# Editing a minibinder against a bacterial protein-tyrosine-phosphatase

## The starting design

The starting design is a 64-residue minibinder that lays a helix and neighbouring strands against a protein-tyrosine-phosphatase from a Gammaproteobacteria bacterium. All structures and binding outcomes here are computed, not measured.

Target: MSAPPRRILFVCTGNLCRSPLARGLLAKHLALRPDAAAFTIDAAGTAAREGLPPTPYTLEVAARRGVDLGAHRSRSVVPADFTRFDTLVALDFGHLDWLRFMRPADARCELRLLLAAHARRPAHEVPDPYGKSARVYERVARLIELGVRAWLAEWDVAAR

Starting binder: MKEKIELRAFVFRRGGQLYALLIEKVGDEEKVVNLFPVREDEPEAKEIFERFARQARKFYEKLN

Predicted starting complex, target first:
């Protein structure tokens, strides 16, 4: 039924940490692929203040992974997102529940949990690193990259 | 010295459509963070809204 996703929105609360990281890491893993240009990847928050840059630790953990998030500015999810993107990927269950609440009844996009694609284990949440130590940010970045890579693996299987 | 930043979340009906309204309050100033239609038919909608509002308010407390 479903084609592999091409238009992907990552969603967390403030759009300062987890969802910009997920956006950047997916874009990085797609960058050298011949189909990279077919993807549209963005990030937004359920309750984001408008126009803020990622937190300093977010920029730092991204930069260590070769990802430049300097152009990212925070924004909230809007109704148009449910038609502009074919897949919205929540970072935790609270984000996922809110997306179900917000999604128009006639929207055809899929809602997914980032870590649900990671191995057969039950879906796990990505904790909110905001206000926490650099070590917490590093752990969060590793979890996000695991989820992103699991997504790519799933997509490659589906496309064959 | 800094005024407290808080998030307030409301659900209301207008024109037969249920809406959620998110407001950032800083001192006496209020700013709309988001306004969007929401599904009334979602199972457990009230509980989902309450969990979301708690998560969002908790996040905003960290901004202080």
């Amino acid at each position: 039924m479903s084609a592999p996703p091409r238009r992907i929105l990552f969603v967390c609360t403030g759009n300062l940490c987890r969802s910009p990281l997920a956006r950047g890491l997916l874009a990085k893993h797609l960058a050298l692929r011949p189909d990279a240009a077919a993807f549209t990847i963005d990030a937004a928050g359920t309750a984001a203040r408008e126009g803020l840059p990622p937190t300093p630790y977010t920029l730092e953990v991204a930069a260590r992974r070769g990802v430049d998030l300097g152009a990212h500015r925070s924004r909230s999810v809007v109704p148009a997102d449910f038609t502009r993107f074919d897949t919205l990927v929540a970072l935790d269950f609270g984000h996922l529940d809110w997306l179900r609440f917000m999604r128009p009844a006639d929207a055809r996009c899929e809602l997914r949990l980032l870590l649900a694609a990671h191995a057969r284990r039950p879906a796990h949440e990505v904790p909110d690193p905001y206000g926490k130590s650099a070590r917490v940010y590093e752990r969060v970045a590793r979890l996000i990259e695991l989820g992103v890579r699991a997504w790519l693996a799933e997509w490659d299987v589906a496309a064959r | 010295m800094k005024e407290k930043i808080e998030l307030r979340a409301f659900v209301f009906r207008r024109g037969g459509q249920l809406y959620a309204l998110l407001i950032e309050k800083v001192g006496d100033e209020e700013k709309v963070v988001n306004l969007f239609p929401v599904r009334e038919d979602e199972p457990e909608a009230k509980e989902i809204f309450e969990r979301f509002a708690r998560q969002a308010r908790k996040f905003y407390e960290k901004l202080n």

Binder Phe36, Ile48, Phe49 and Phe52 gather around a target helix bearing Trp98 and Phe101. The binder's strands and the end of its helix reach the target's loops at Ala47, Arg49 and Tyr130. Each variant is made from, and compared with, the incumbent, the best design so far.

## Phe59→Tyr

Binder Phe59 rests against target Thr13, Gly14 and Tyr130. With tyrosine here, the predicted call is much worse. No reliable pose emerges, perhaps because the added hydroxyl lacks room or a partner.

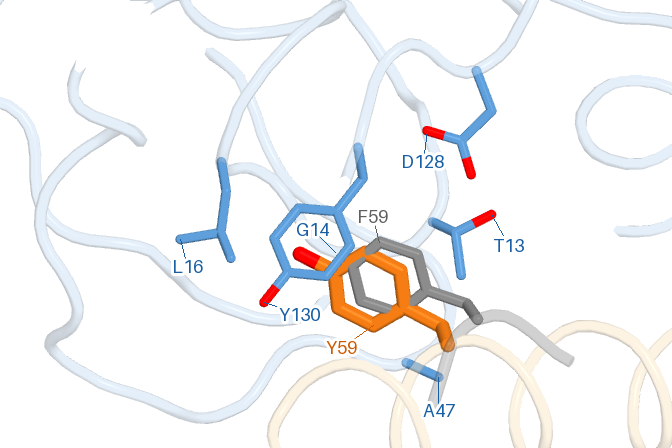
Phe59→Tyr near target Thr13, Gly14 and Tyr130, with the old side chain gray, the new one orange and target residues blue. Here and below, any dashes link polar atoms that lie close in one sampled model; the discussion ignores those that don't recur across predictions.

## Leu63→Ile

Binder Leu63 touches target Arg49 and Tyr130. As a result of the edit, much predicted affinity is lost, and the placement becomes uncertain. Isoleucine branches nearer the backbone, which may suit this helical position less well.

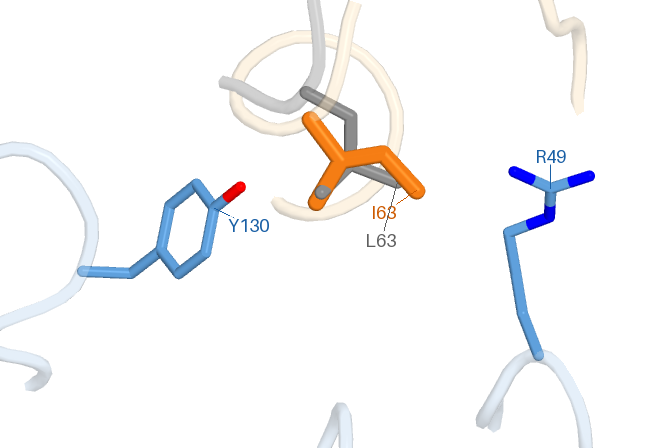
Leu63→Ile beside target Arg49 and Tyr130.

## Gln55→Glu/Lys62→Arg

Binder Gln55 hydrogen-bonds to target Asp92, while Lys62 pairs with target Asp128 and leans on Tyr130. Grafting both edits onto the incumbent greatly loosens its modelled grip, leaving no dependable pose. Glutamate could repel Asp92, though neither edit is tested alone.

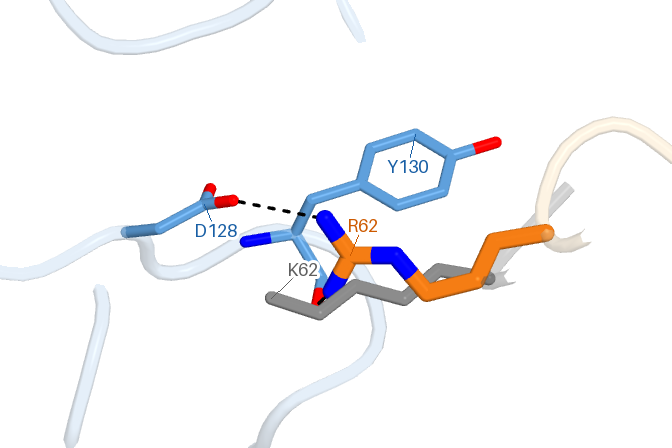
Lys62→Arg beside target Asp128 and Tyr130.

## Glu24→Tyr

Binder Glu24 forms a salt bridge with target Arg49. Following the edit, predicted binding is sharply reduced. The complex is poorly defined, plausibly because tyrosine cannot supply the complementary charge.

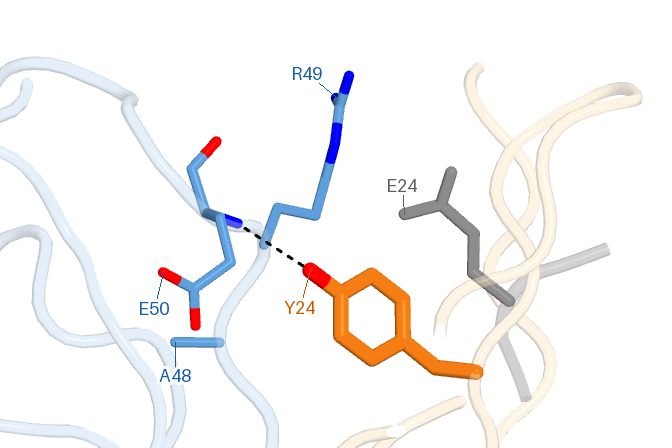
Glu24→Tyr near target Ala48, Arg49 and Glu50.

## Phe52→Leu/Tyr60→Arg

Binder Phe52 contacts target Thr46, Ala47 and Trp98. Binder Tyr60 lies against target Ala47 and Arg49, hydrogen-bonding to the Ala47 backbone. The computed call is much worse, with no settled pose. Arginine may be repelled by Arg49, but this variant cannot separate the edits.

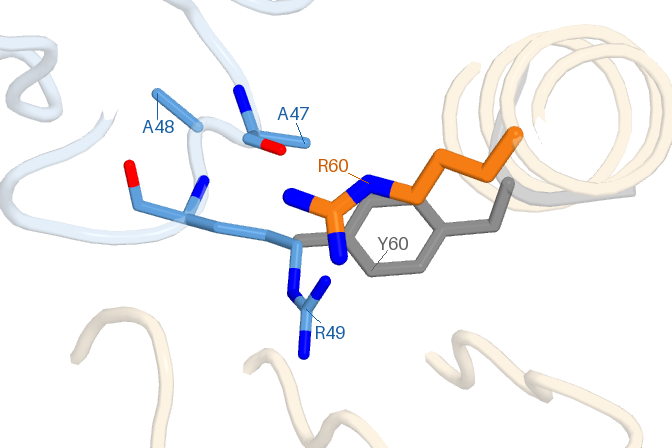
Tyr60→Arg, laid onto the earlier design's pose, near target Ala47, Ala48 and Arg49.

## Val33→Tyr

Binder Val33 sits against target Ala47. Tyrosine costs much of the predicted affinity and leaves the docking unresolved. The ring is probably too large for this spot.

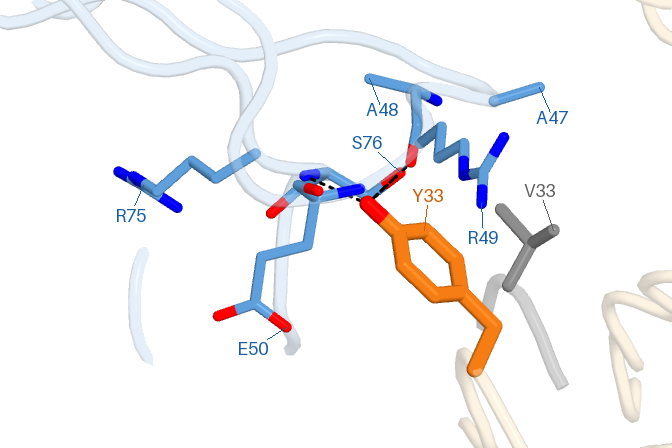
Val33→Tyr near target Ala47, Arg49, Arg75 and Ser76.

## Glu47→Arg

Binder Glu47, on the helix, makes no lasting contact with the target. Arginine here greatly weakens the modelled grip, and no trustworthy pose results. The contacts do not explain this.

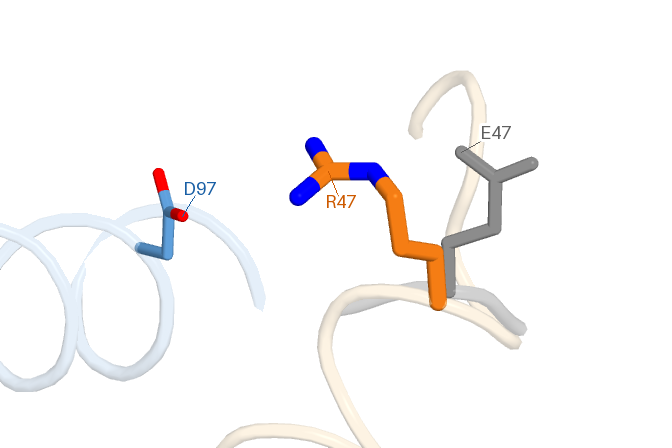
Glu47→Arg with target Asp97.

## Arg51→Lys/Gln55→His

Binder Arg51 forms a salt bridge with target Asp97, and Gln55 bonds to target Asp92. Following these edits, predicted binding falls steeply and the arrangement is uncertain. Either replacement may miss its aspartate through altered reach or geometry.

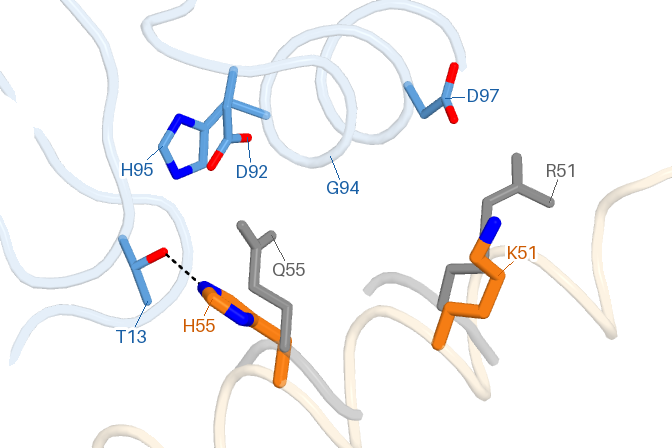
Arg51→Lys/Gln55→His near target Asp92, His95 and Asp97.

## Phe52→Leu

Binder Phe52, which touches target Thr46, Ala47 and Trp98, now changes alone. The predicted call is much better, and the variant becomes the incumbent.

Leu52 keeps target Trp98 and exchanges the loop contacts for Asp97 and Phe101. Binder Leu22 gains target Trp98, binder Phe36 gains target Phe101, and binder Arg39 bonds to the backbone of target Arg100. Binder Ala20 and Phe36 leave Trp98, and binder Asn34 leaves target Ser76. The smaller side chain probably lets the binder settle better around the target's two aromatic rings. The result also points to Tyr60→Arg as the liability in the earlier pair.

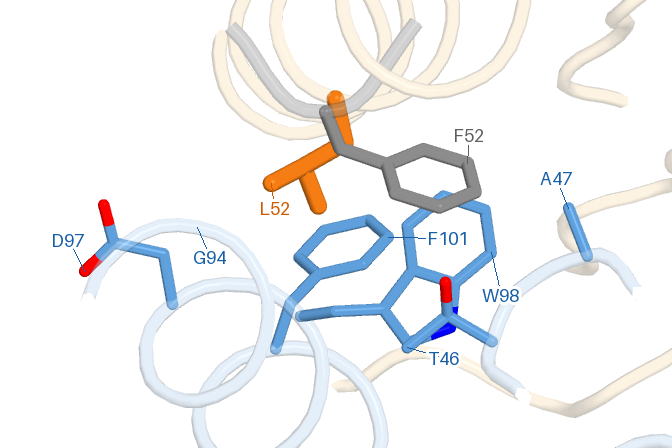
Phe52→Leu among target Thr46, Ala47, Asp97, Trp98 and Phe101.

## Tyr60→Ile

Binder Tyr60 still meets target Ala47 and Arg49. With isoleucine, predicted affinity drops heavily and no clear pose remains. Like arginine, it probably cannot reproduce the combination of a flat ring and a well-placed bond to the Ala47 backbone.

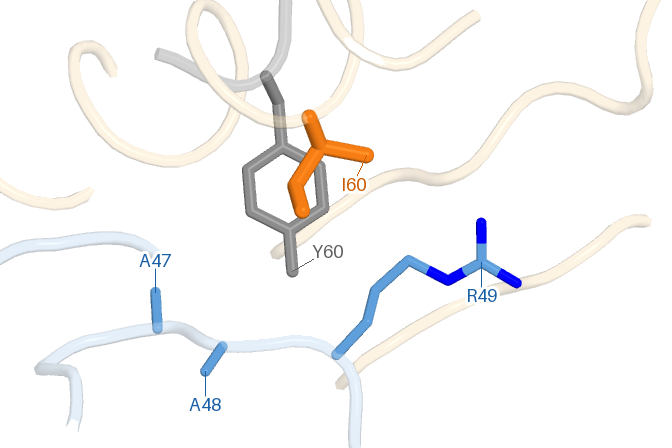
Tyr60→Ile beside target Ala47, Ala48 and Arg49.

## Ala20→Gln/Arg51→Tyr

Binder Ala20 grazes target Phe101, and Arg51 pairs with target Asp97. Adding both edits greatly loosens the modelled grip and leaves the placement in doubt. Crowding by glutamine, loss of the salt bridge, or both could be responsible.

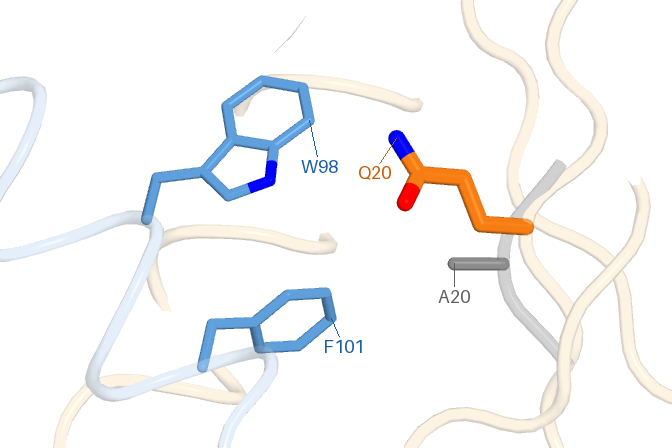
Ala20→Gln, laid onto the earlier design's pose, near target Trp98 and Phe101.

## Leu7→Arg/Leu52→Trp

Binder Leu7 only brushes target Ala47, whereas Leu52 nestles against target Asp97, Trp98 and Phe101. Predicted binding is strongly reduced, without a reliable pose. Excess bulk at position 52 would fit leucine's advantage over phenylalanine, but the new charge at position 7 may also matter.

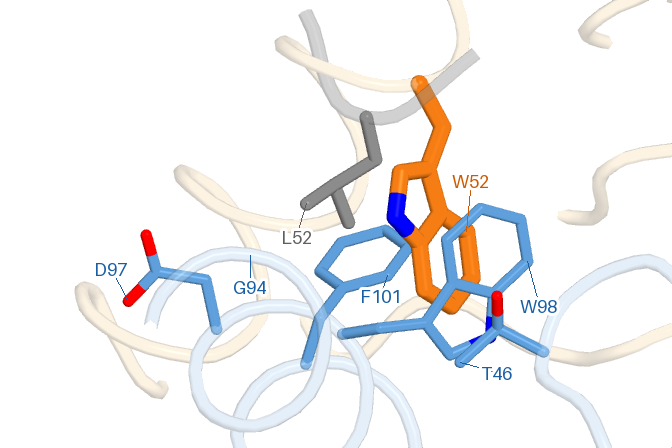
Leu52→Trp, laid onto the earlier design's pose, near target Asp97, Trp98 and Phe101.

## Ala56→Asn

Binder Ala56 lightly touches target Thr13, Ala47 and Trp98. The computed call for asparagine is much worse, and the docking is indeterminate. A larger polar group probably fits poorly in this enclosed space.

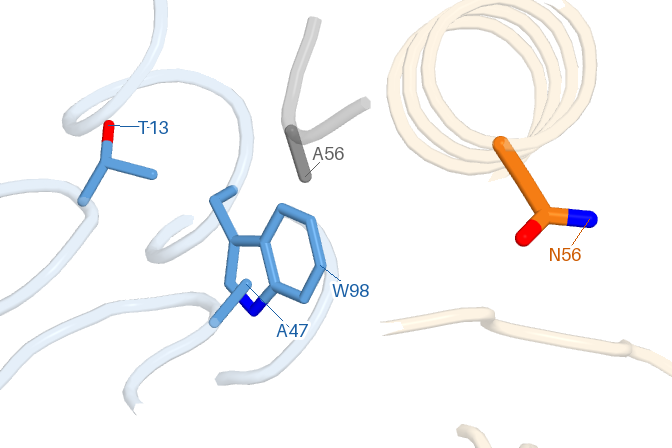
Ala56→Asn, laid onto the earlier design's pose, among target Thr13, Ala47 and Trp98.

## Ala45→Gly

Binder Ala45 presses on target Phe101. As a result of the edit, much predicted affinity is lost, along with any well-defined pose. Glycine removes the contacting methyl group and may also destabilize the helix.

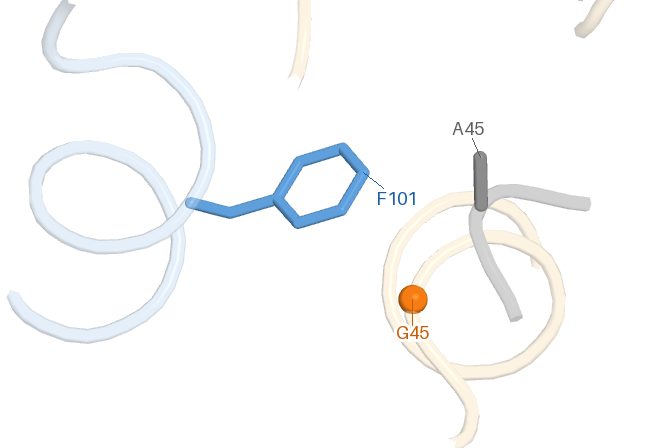
Ala45→Gly beside target Phe101.

## Phe36→Trp

Binder Phe36 contacts target Pro79, Phe101 and Met102. Tryptophan loosens the incumbent's modelled grip. It keeps those partners and adds target Trp98, but binder Glu40 and Ala45 both lose Phe101. The larger ring seems to gain its contact at its neighbours' expense.

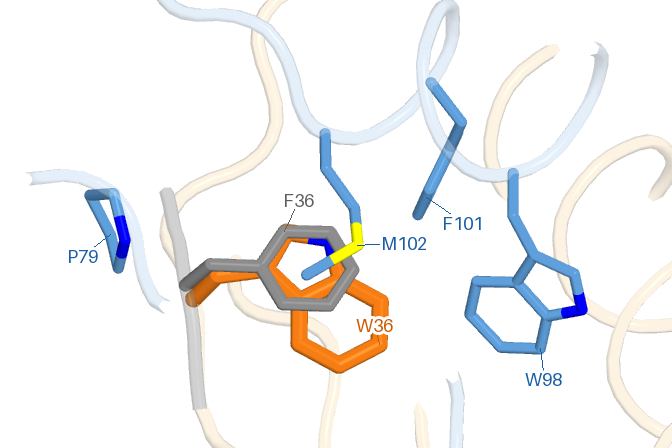
Phe36→Trp among target Pro79, Trp98, Phe101 and Met102.

## Arg39→Ala/Glu40→Tyr

In the incumbent, binder Arg39 bonds to the backbone of target Arg100 and Arg103 and touches Ala105, while binder Glu40 lies against target Phe101. Following these edits, predicted binding is enhanced, and the variant becomes the incumbent.

Ala39 gives up the hydrogen bonds and only skims Ala105. Tyr40 stays on Phe101, which binder Ala20 now also contacts more fully. Aromatic packing may help, as may removing a positive charge near two target arginines, but neither edit can be credited alone.

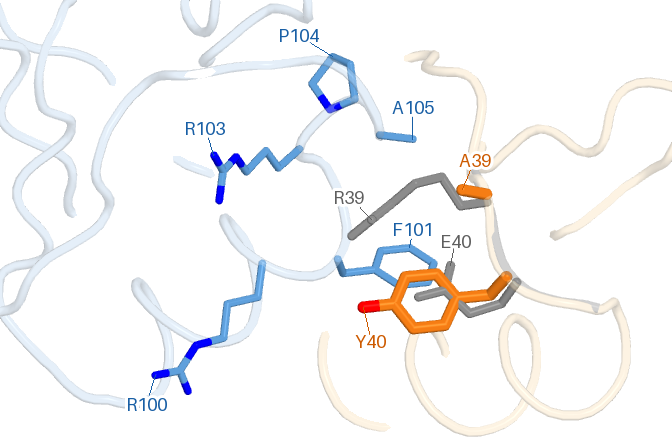
Arg39→Ala/Glu40→Tyr near target Arg100, Phe101, Arg103 and Ala105.

## Glu3→Lys/Arg8→Glu

Neither binder Glu3 nor Arg8 holds a steady target contact. The predicted call is no real difference, so the incumbent stays. Both replacements remain off the interface, which probably explains the tolerance, although binder Ile5 loses its contact with target Arg49.

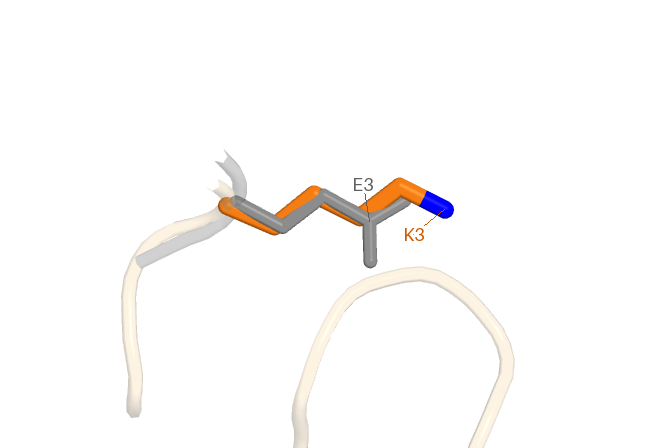
Glu3→Lys, with no target residue close enough to be drawn.

## The final design

The best design carries Arg39→Ala/Glu40→Tyr/Phe52→Leu. It is predicted to bind far better than the start, and its interface is modelled with confidence.

Final binder: MKEKIELRAFVFRRGGQLYALLIEKVGDEEKVVNLFPVAYDEPEAKEIFERLARQARKFYEKLN

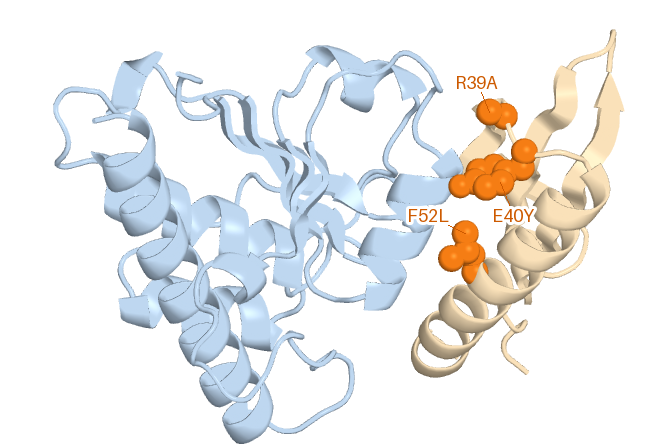
The final complex, with the target pale blue, the binder pale orange and side chains that differ from the start as orange spheres.

## What this target wants from a binder

The predictions favor a closely fitted, largely nonpolar surface around target Trp98 and Phe101. Binder Leu22, Phe36, Val38, Ala45, Ile48, Phe49 and Leu52 supply it, with Tyr40, paired with Ala39, at its edge. Size matters: leucine is preferred to phenylalanine at position 52, phenylalanine to tryptophan at 36, and alanine to glycine at 45.

Along the target's loops, they favor compact binder residues at Val33 and Ala56, an unsubstituted ring at Phe59, leucine at 63, and Tyr60 with its bond to the target's Ala47 backbone. They also favor keeping binder Glu24 opposite target Arg49. The salt bridges from binder Arg51 to target Asp97 and binder Lys62 to target Asp128 persist, although those positions change only alongside others.

The models argue against adding bulk or polarity at snug positions and against removing complementary charges. Even a residue without steady contacts can matter, as the predicted loss with binder Glu47→Arg shows.